This site on actin-related protein 2/3 complex subunit 3 poses a problem of mixed chemistry. Its helices and loops set acidic and basic side chains beside exposed hydrophobic ones, so a binder has to cover the greasy patches without leaving buried charges unpartnered.

Target sequence: MPAYHSEIEEFQRQVGNMAILPLRTKVRGPAPSVNADNDIIDESLYYFKANVFFRTYEVKSEVDRVLIYITLYITECLKKLARCTSKEQGQQELYAMAIAKFDIPGDAGFPLNSVYSKPDNADLMREYLLQLRQETGYRVLEKVFDTTDDKPNKWWICFARKRFMEKSLSGPGQ

Starting antibody Fv: VH: EVQLVESGGGLVQPGGSLRLSCAASEFTLSDYQMSWVRQAPGKGLEWVSVIYFDGDSDYADSVKGRFTISRDSSKNTLYLQMNSLRAEDTAVYYCARHLLQLLLEYWGQGTLVTVSS VL: DIQMTQPPSPLFASVGDRVTITCRASQSIIVALAWYQQKPGKAPKLLIYKASTLQSGVPSRFSGSGSETEFTLTISSLQPDDFATYYCQQAYKVPWTFGQGTKVEIK

Computed backbone of the complex, before any changes:
């Protein structure tokens, strides 16, 4: 069964070998805000439950590198939300995680340095990943707390311990 | 060494106009969110305006409609056009570079604007 | 707008003292808080961001804590270089707002 790859073919800018893609977001950052019906985060969420099982994944484009990062980050969001007892707590925990210190391509702790390039502008990379992390967190929160009863959706939480490409943003081999 | 150097401050009468400049070195200004922050003599800090990565902007209510933030990528310079100046606009004006979208990591030395008849 | 309140200034202290400066937000800002140090005639200098993360090059005697609406800057052992005015700033939403400042003066 083949893994899903991004169907987005065009981008105007990049940082390192990652595409800077338009986002349906109010979060400020390097990615331009658009009113499109579907963006790379929507695509990543749509593929997540299938892709997260793959132990290997062929990188086909600069856009796929964005999809890979978001897929790994969705898992981090689910790990965090599995320990939350309300949507309000979840929102607070995901916001704090998004803005916490994190590794970028080229840092020793970054899990996929073999397929990501060290960026010429590390600050721009951090700003872009921060924007992706914040918006992804907001959308995962809505998927997990999709009813008014503050009970997390178990059909998302059950993937919290899966390891896409056998990697994790939260530490080597963990 | 990131450097921000403000200029263009001075004495101006109420109702007058002034344009502040902030020359940036050792980084590409359009890759960063940038703000102006001011400090009236003996007073605290007040955020004035921000320009975002895409060139969109926001303003404090006290200056909205009177001040315009802009940048010129060819000169790597941030500007603050100040119109209809009032006595309460008297302050040292700092330009600052954002990191992580909201915090103000690097500040210039400031330029003094005095609005007085 | 989110109002940031710092205790009355000045705060008198001696070299070697543990100094605690508080900051209260009028609504939750989660951990989106920065602390700045400013000396007379100088631009502010970032000390702490995200409530507790120390900026590079800032001495380890500085620390920050708190979340939601209550935040604290601590100087574990005051040094002569630490006599300055300290501002908190919420970084949660526009318009970004600062506390009025807390001046630390020699006792």
């Amino acid at each position: 069964m083949p893994a899903y790859h991004s169907e987005i073919e065009e981008f105007q800018r990049q940082v390192g070998n990652m595409a800077i893609l338009p986002l349906r977001t109010k979060v400020r950052g390097p990615a331009p805000s658009v009113n499109a019906d579907n963006d790379i985060i929507d695509e990543s969420l749509y593929y997540f439950k299938a892709n997260v099982f793959f132990r290997t994944y062929e990188v086909k484009s600069e856009v796929d590198r964005v999809l890979i990062y978001i897929t790994l980050y969705i898992t981090e969001c689910l790990k965090k939300l599995a320990r939350c007892t309300s949507k309000e707590q979840g929102q607070q925990e995901l916001y704090a995680m998004a803005i916490a210190k994190f590794d970028i391509p080229g840092d020793a702790g970054f899990p996929l340095n073999s397929v990501y390039s060290k960026p010429d502008n590390a600050d721009l990379m951090r700003e872009y990943l921060l924007q992706l992390r914040q918006e992804t967190g907001y959308r995962v929160l809505e998927k997990v707390f999709d009813t008014t009863d503050d009970k997390p959706n178990k059909w998302w939480i059950c993937f919290a311990r899966k390891r896409f490409m056998e990697k994790s943003l939260s530490g080597p081999g963990q | 060494e990131v450097q921000l150097v403000e200029s263009g401050g001075g004495l101006v009468q109420p109702g007058g106009s002034l344009r502040l400049s902030c020359a940036a070195s050792e980084f590409t200004l359009s890759d960063y969110q940038m703000s102006w922050v001011r400090q009236a003599p003996g007073k605290g800090l007040e955020w004035v305006s921000v320009i975002y990565f895409d060139g969109d902007s926001d303003y404090a209510d006290s200056v909205k409609g009177r001040f315009t933030i802009s940048r010129d990528s060819s000169k790597n310079t941030l500007y603050l056009q100040m119109n209809s100046l009032r006595a309460e606009d008297t302050a040292v004006y700092y330009c600052a570079r954002h990191l992580l979208q909201l915090l103000l990591e690097y500040w210039g030395q400031g330029t003094l604007v005095t609005v007085s008849s | 707008d989110i109002q940031m309140t710092q205790p009355p200034s000045p705060l008198f202290a001696s070299v070697g003292d543990r100094v605690t400066i508080t900051c209260r937000a009028s609504q939750s800002i989660i951990v989106a808080l920065a602390w700045y140090q400013q000396k007379p005639g100088k631009a502010p200098k970032l000390l702490i961001y995200k409530a507790s993360t120390l900026q590079s090059g800032v001495p380890s005697r500085f620390s920050g804590s708190g979340s939601e609406t209550e935040f604290t800057l601590t100087i574990s052992s005051l040094q002569p270089d630490d006599f300055a005015t300290y501002y908190c700033q919420q970084a949660y939403k526009v318009p970004w707002t600062f506390g009025q400042g807390t001046k630390v003066e020699i006792k």

Nothing was measured in the lab: every structure and outcome here was computed. Binder residues are marked HC (heavy chain) or LC (light chain) and numbered sequentially along each chain. Unmarked residues belong to the target.

In the starting model, the second HC binding loop met Arg28, Gly29 and Pro30, the third lay along Asp123, Glu127 and Leu130, and the LC covered Gln92, Tyr95 and Ile99. Each step was built on and compared with the current lead, initially this Fv.

## Step 1: HC 56 and 99

After HC D56N/L99F, the binder was predicted to bind more loosely. HC Asp56 had formed a salt bridge with Arg28, and HC Leu99 had rested against Asp123. The variant could not be placed reliably, and either the lost charge or the bulkier ring may have been responsible.

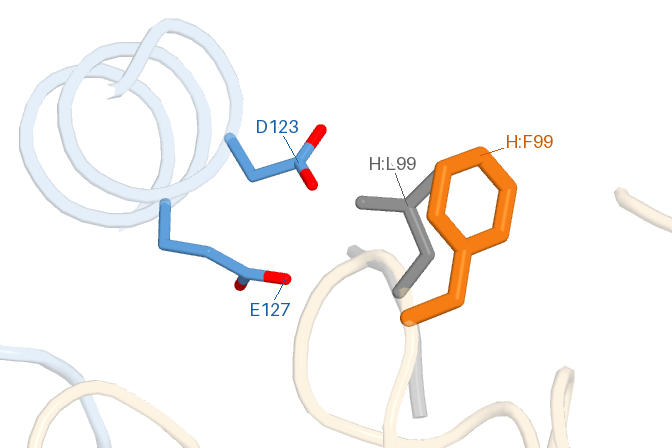
HC L99F is shown near Asp123 and Glu127, with the old side chain gray, the new one orange and target residues blue. These views use one predicted model apiece and draw its polar contacts as dashes; a bond that most other predictions lack is treated as absent in the text.

## Step 2: HC 58 and LC 92

HC D58P with LC Y92F gave a far looser predicted binder than the current lead. No dependable pose emerged. Proline removed the carboxylate that had paired with Arg28 and may have strained the backbone, while phenylalanine kept the ring that had met Tyr95, making it the chemically milder swap.

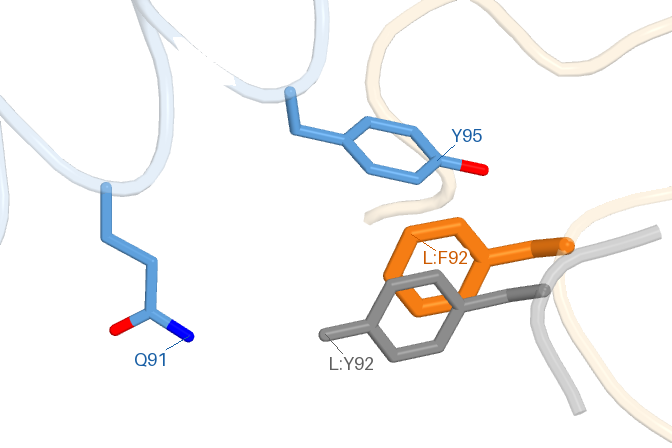
LC Y92F is shown with Gln91 and Tyr95.

## Step 3: HC 99 and 103

The swaps were HC L99M/L103F. Predicted affinity improved, and this became the current lead. HC Met99 gave up leucine's packing against Asp123 and only grazed Glu127, while HC position 103 had no stable target contact before or after. HC Gln101 gained contact with Gly29 but lost its hydrogen bond to the Arg28 backbone, and HC Tyr32 lost its bond to Asn121. These contacts did not explain the gain.

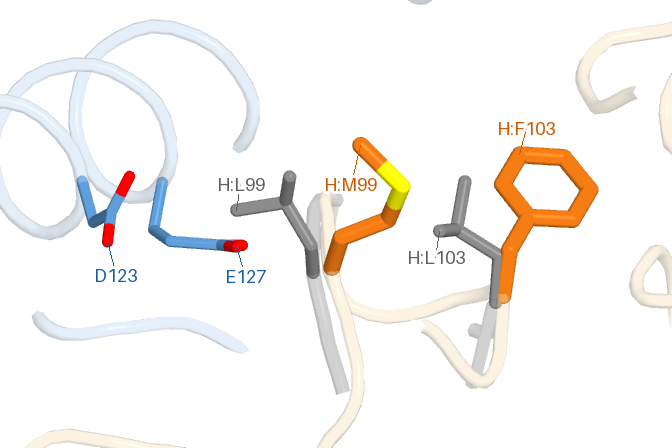
HC L99M/L103F is shown with Asp123 and Glu127.

## Step 4: LC 52 and 91

After LC S52N/A91L, binding was expected to be weaker. LC Ala91 had brushed Tyr95, and neither new residue engaged the target steadily. The hydrogen bonds lost in step 3 returned, and HC Gln101 gained packing against Leu130 but lost a hydrogen bond to Glu127, suggesting an indirect effect.

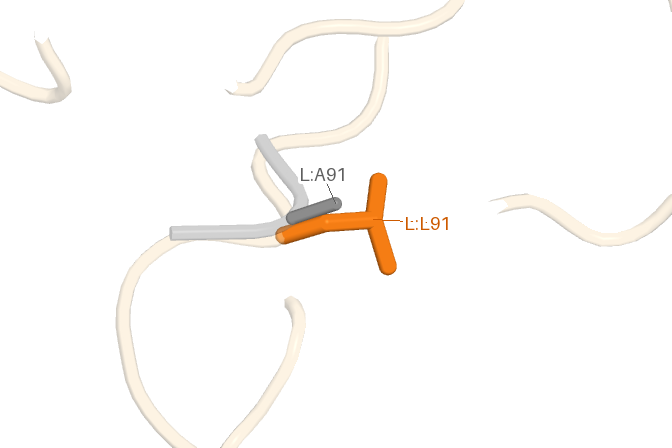
LC A91L is shown, with no target residue close enough to draw.

## Step 5: HC 101 and 105

HC Q101F/E105G was modelled as a much looser binder than the current lead. HC Gln101 had lain against Arg28 and Gly29 and hydrogen-bonded with Glu127, whereas HC Glu105 had no lasting contact. The variant's placement was uncertain, but replacing a polar amide with a ring beside charged residues was a plausible cost.

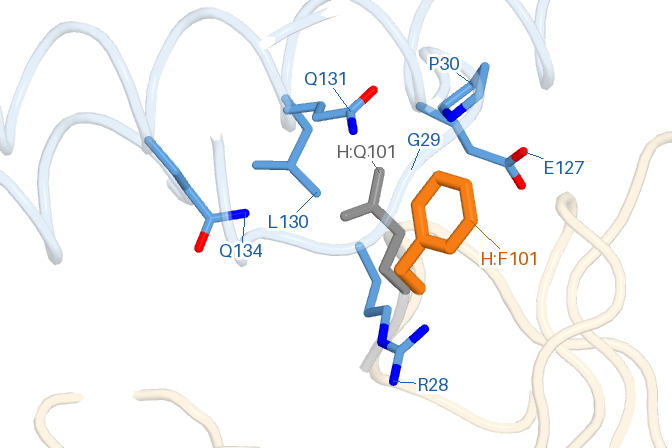
HC Q101F is shown amid residues including Arg28, Gly29, Glu127 and Leu130.

## Step 6: HC 53 and 101

This step made HC F53Y/Q101G. Predicted affinity fell sharply, leaving no trustworthy pose. Tyrosine added a hydroxyl to a ring that had nestled against Gly29, Pro30 and Glu127, and glycine deleted the side chain between Arg28 and Glu127. Either could have upset this junction of target loop and helix.

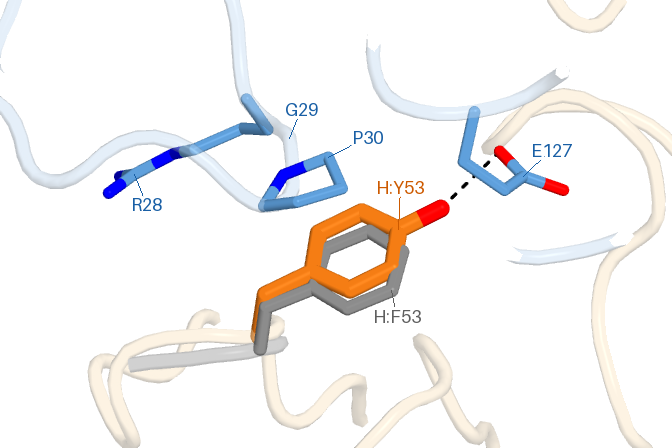
HC F53Y is shown with Arg28, Gly29, Pro30 and Glu127.

## Step 7: HC 98 and LC 93

After HC H98L with LC K93S, the binder was predicted to bind far more loosely. It could not be positioned with confidence. HC His98 had only skimmed Glu127 and LC Lys93 had no steady partner on the target, so the contacts offered no explanation.

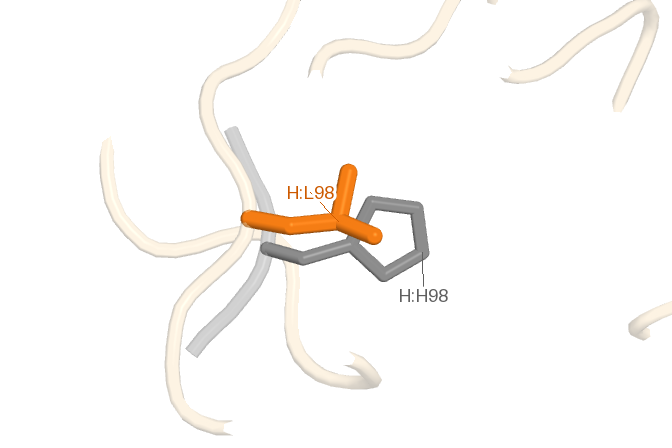
HC H98L is shown, with no target residue within drawing range.

## Step 8: HC 98 and LC 94

HC H98L with LC V94L produced a much weaker predicted binder than the current lead. Again no reliable pose formed, although LC Val94 had made no stable target contact. The shared histidine swap was a possible cause, but it had not been tested alone.

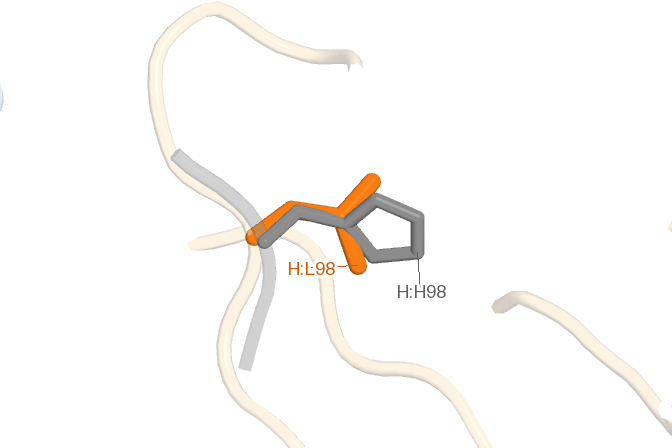
HC H98L appears without any nearby target residue.

## Step 9: HC 98 and LC 91

The swaps were HC H98L and LC A91L. Computed affinity improved, and the pair joined the current lead. HC Leu98 still only skimmed Glu127, and LC Leu91 lost alanine's faint touch on Tyr95. New packing appeared elsewhere: HC Asp56 on Arg28, HC Met99 on Asp123 and HC Leu100 on Glu127. HC Gln101 lost its Gly29 contact and its backbone-mediated bonds with Glu127.

Both swaps had fared poorly with other partners, so the leucines may have worked jointly to reposition the third HC loop.

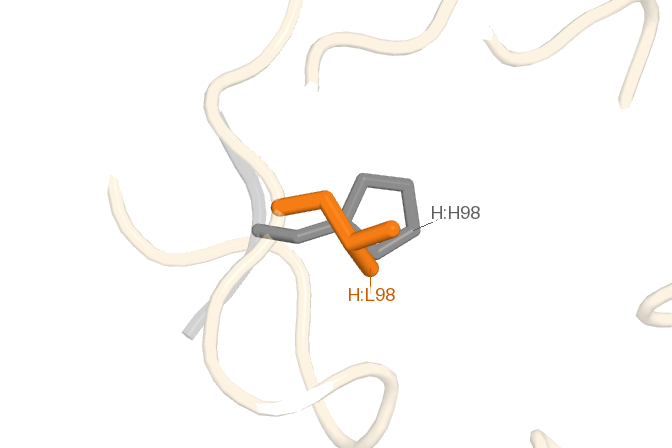
HC H98L is shown, with no target residue near enough to include.

## Step 10: HC 99 and 101

After HC M99L/Q101R, the binder was expected to hold the target far more weakly. HC Met99 had pressed against Asp123, and HC Gln101 had lain against Arg28 and hydrogen-bonded to its backbone. The new pose was unresolved. Since the starting Fv had accommodated HC Leu99, a positive charge beside Arg28 was the likelier problem.

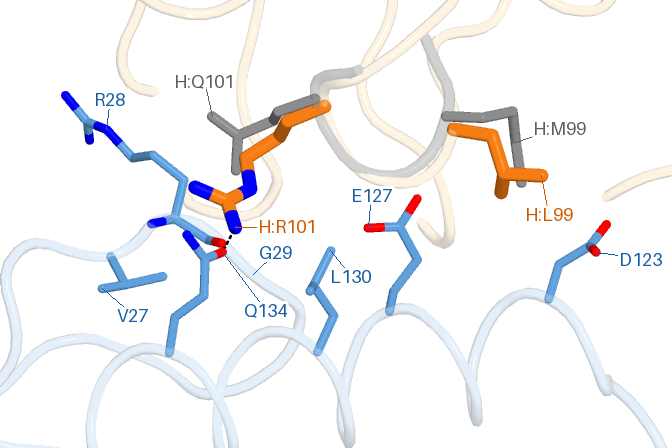
HC M99L/Q101R is shown amid residues including Arg28, Asp123 and Glu127.

## Step 11: HC 100 and LC 30

HC L100Y with LC I30H was predicted to bind far more loosely than the current lead. HC Leu100 had fitted among Arg126, Glu127 and Leu130, its backbone bonded to Glu127, while LC Ile30 had covered Gln92 and Tyr95. No credible pose remained, perhaps because more polar rings fitted these aliphatic positions poorly.

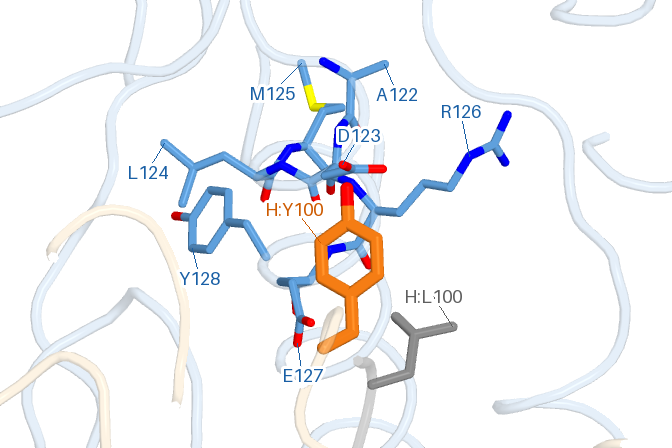
HC L100Y is laid onto the earlier lead's pose, near residues including Asp123, Arg126 and Glu127.

## Step 12: HC 32 and 56

This step made HC Y32W/D56R. Predicted affinity dropped steeply, with no dependable placement. Tryptophan replaced a tyrosine that had touched and hydrogen-bonded to Asp123. Arginine reversed a charge paired with Arg28, probably turning attraction into repulsion.

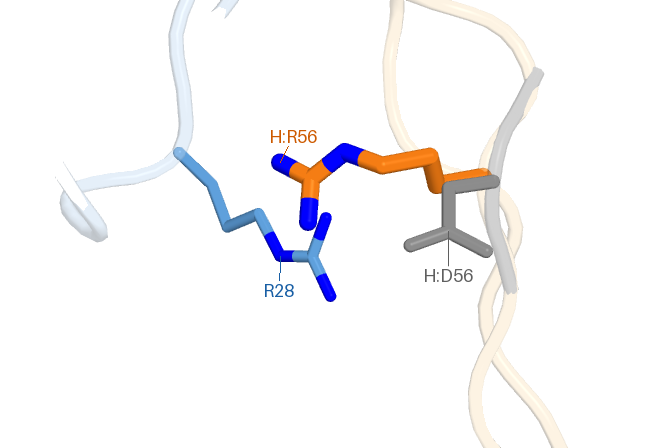
HC D56R is laid onto the earlier lead's pose beside Arg28.

## Step 13: HC 54 and 100

After HC D54E/L100Y, binding was expected to be much looser. The pose was again uncertain. HC Asp54 had only grazed Arg28, and glutamate kept its charge. Together with step 11, this suggested that tyrosine was too bulky for the place HC Leu100 occupied against the helix.

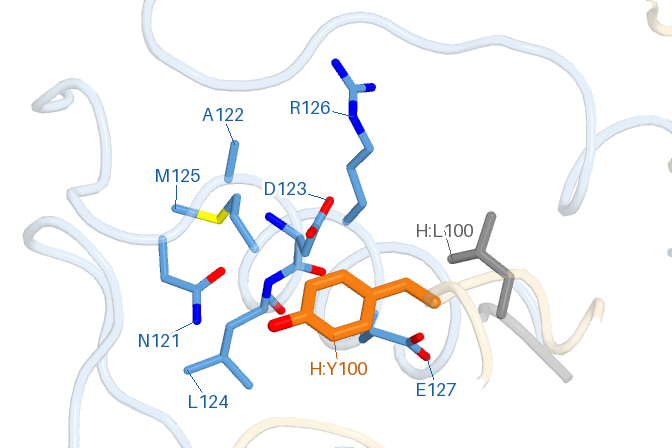
HC L100Y is overlaid on the earlier lead's pose, near residues including Asp123, Leu124, Arg126 and Glu127.

## Step 14: HC 53 and LC 92

HC F53M with LC Y92I gave a looser modelled binder than the current lead. HC Met53 kept the contacts with Gly29, Pro30 and Glu127 and added Leu124, while LC Ile92 still met Tyr95. HC Asp54 also reached Pro32, and LC Glu68 hydrogen-bonded to Gln92. The added contacts did not account for a loss, though flat rings may simply have fitted better.

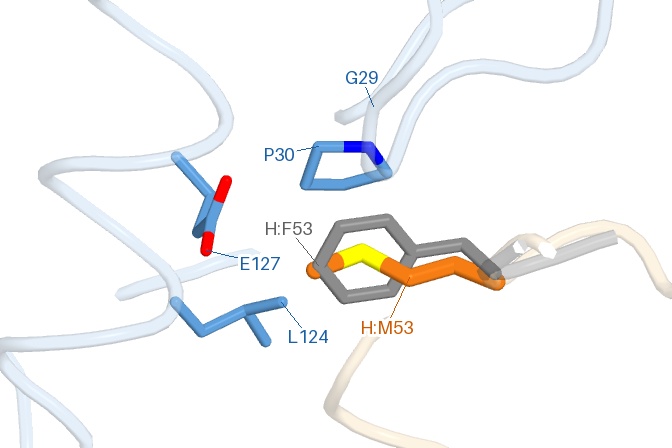
HC F53M is shown with Gly29, Pro30, Leu124 and Glu127.

## Step 15: HC 105 and LC 93

The swaps were HC E105D and LC K93S. Predicted affinity rose, and both entered the current lead. Neither position held a steady target contact before or after, leaving the gain unexplained. LC K93S had been part of a large loss in step 7, so context apparently mattered.

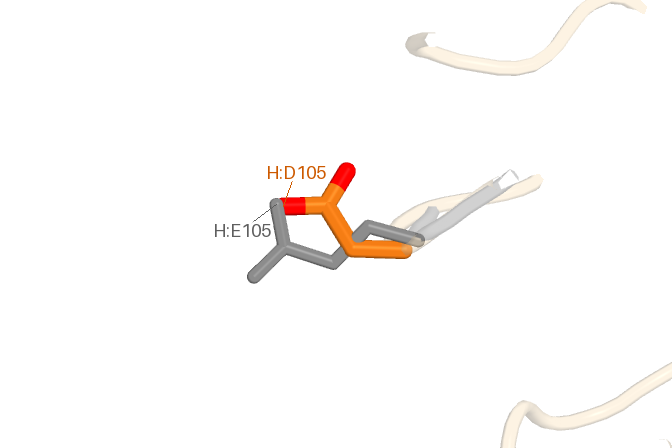
HC E105D is shown, with no target residue close enough to draw.

## Step 16: HC 52 and 54

After HC Y52P/D54L, the binder was predicted to bind far more loosely. HC Pro52 only brushed Arg28, where tyrosine had packed, and HC Leu54 met Pro32 instead of grazing Arg28. HC Asp56 traded its Arg28 salt bridge for a backbone hydrogen bond, and HC Gln101 lost its bond to the Arg28 backbone. The disrupted hold on this arginine probably caused the loss.

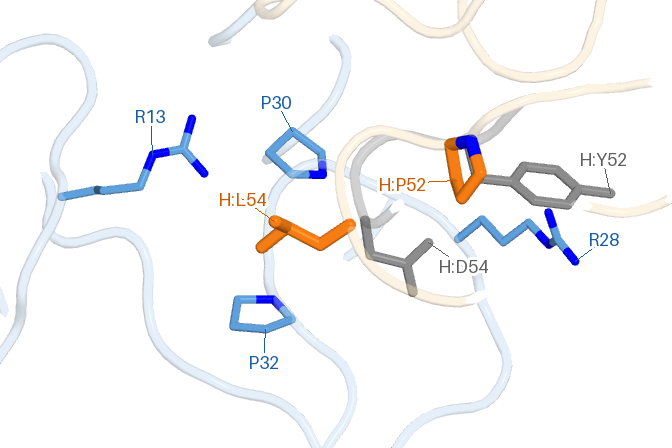
HC Y52P/D54L is shown with Arg13, Arg28, Pro30 and Pro32.

## What the predictions favored

The best design came from step 15 and carried HC H98L/L99M/L103F/E105D and LC A91L/K93S. Its interface was confidently modelled, and it was predicted to bind far better than the starting Fv.

Final sequence: VH: EVQLVESGGGLVQPGGSLRLSCAASEFTLSDYQMSWVRQAPGKGLEWVSVIYFDGDSDYADSVKGRFTISRDSSKNTLYLQMNSLRAEDTAVYYCARLMLQLFLDYWGQGTLVTVSS VL: DIQMTQPPSPLFASVGDRVTITCRASQSIIVALAWYQQKPGKAPKLLIYKASTLQSGVPSRFSGSGSETEFTLTISSLQPDDFATYYCQQLYSVPWTFGQGTKVEIK

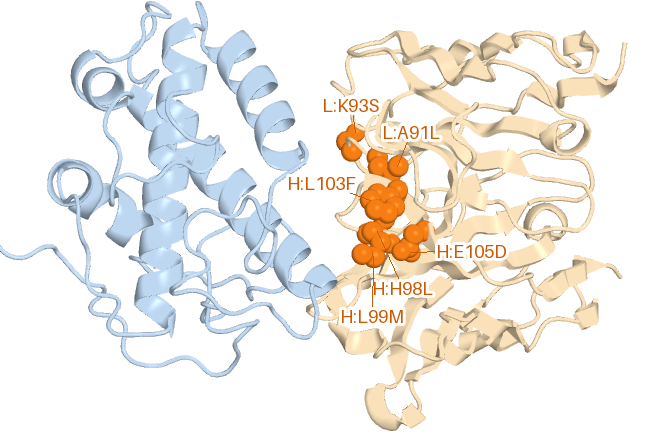
The whole final complex is shown with the target pale blue, the binder pale orange and side chains that differ from the start as orange spheres.

The predictions favored surrounding Arg28 with acids at HC 56 and 58, a tyrosine ring at HC 52 and neutral, polar glutamine at HC 101. Along the helix from Asp123 to Leu130, they favored hydrogen-bonding HC Tyr32, flexible HC Met99 and aliphatic HC Leu100, with aromatic HC Phe53 bridging to Gly29 and Pro30. The patch around Tyr95 and Ile99 took nonpolar LC Ile30, LC Val31, LC Ala32 and HC Leu102, plus aromatic LC Tyr92, while LC Lys50 hydrogen-bonded to the Ile99 backbone.

They disfavored variants that removed acids or added positive charge near Arg28, put proline in the second HC loop, or placed aromatic rings at HC 99 to 101. The predicted gains came from combinations at or behind the edge of the interface that left its main contact residues in place. Because every step paired its swaps, each single-position preference remained an inference.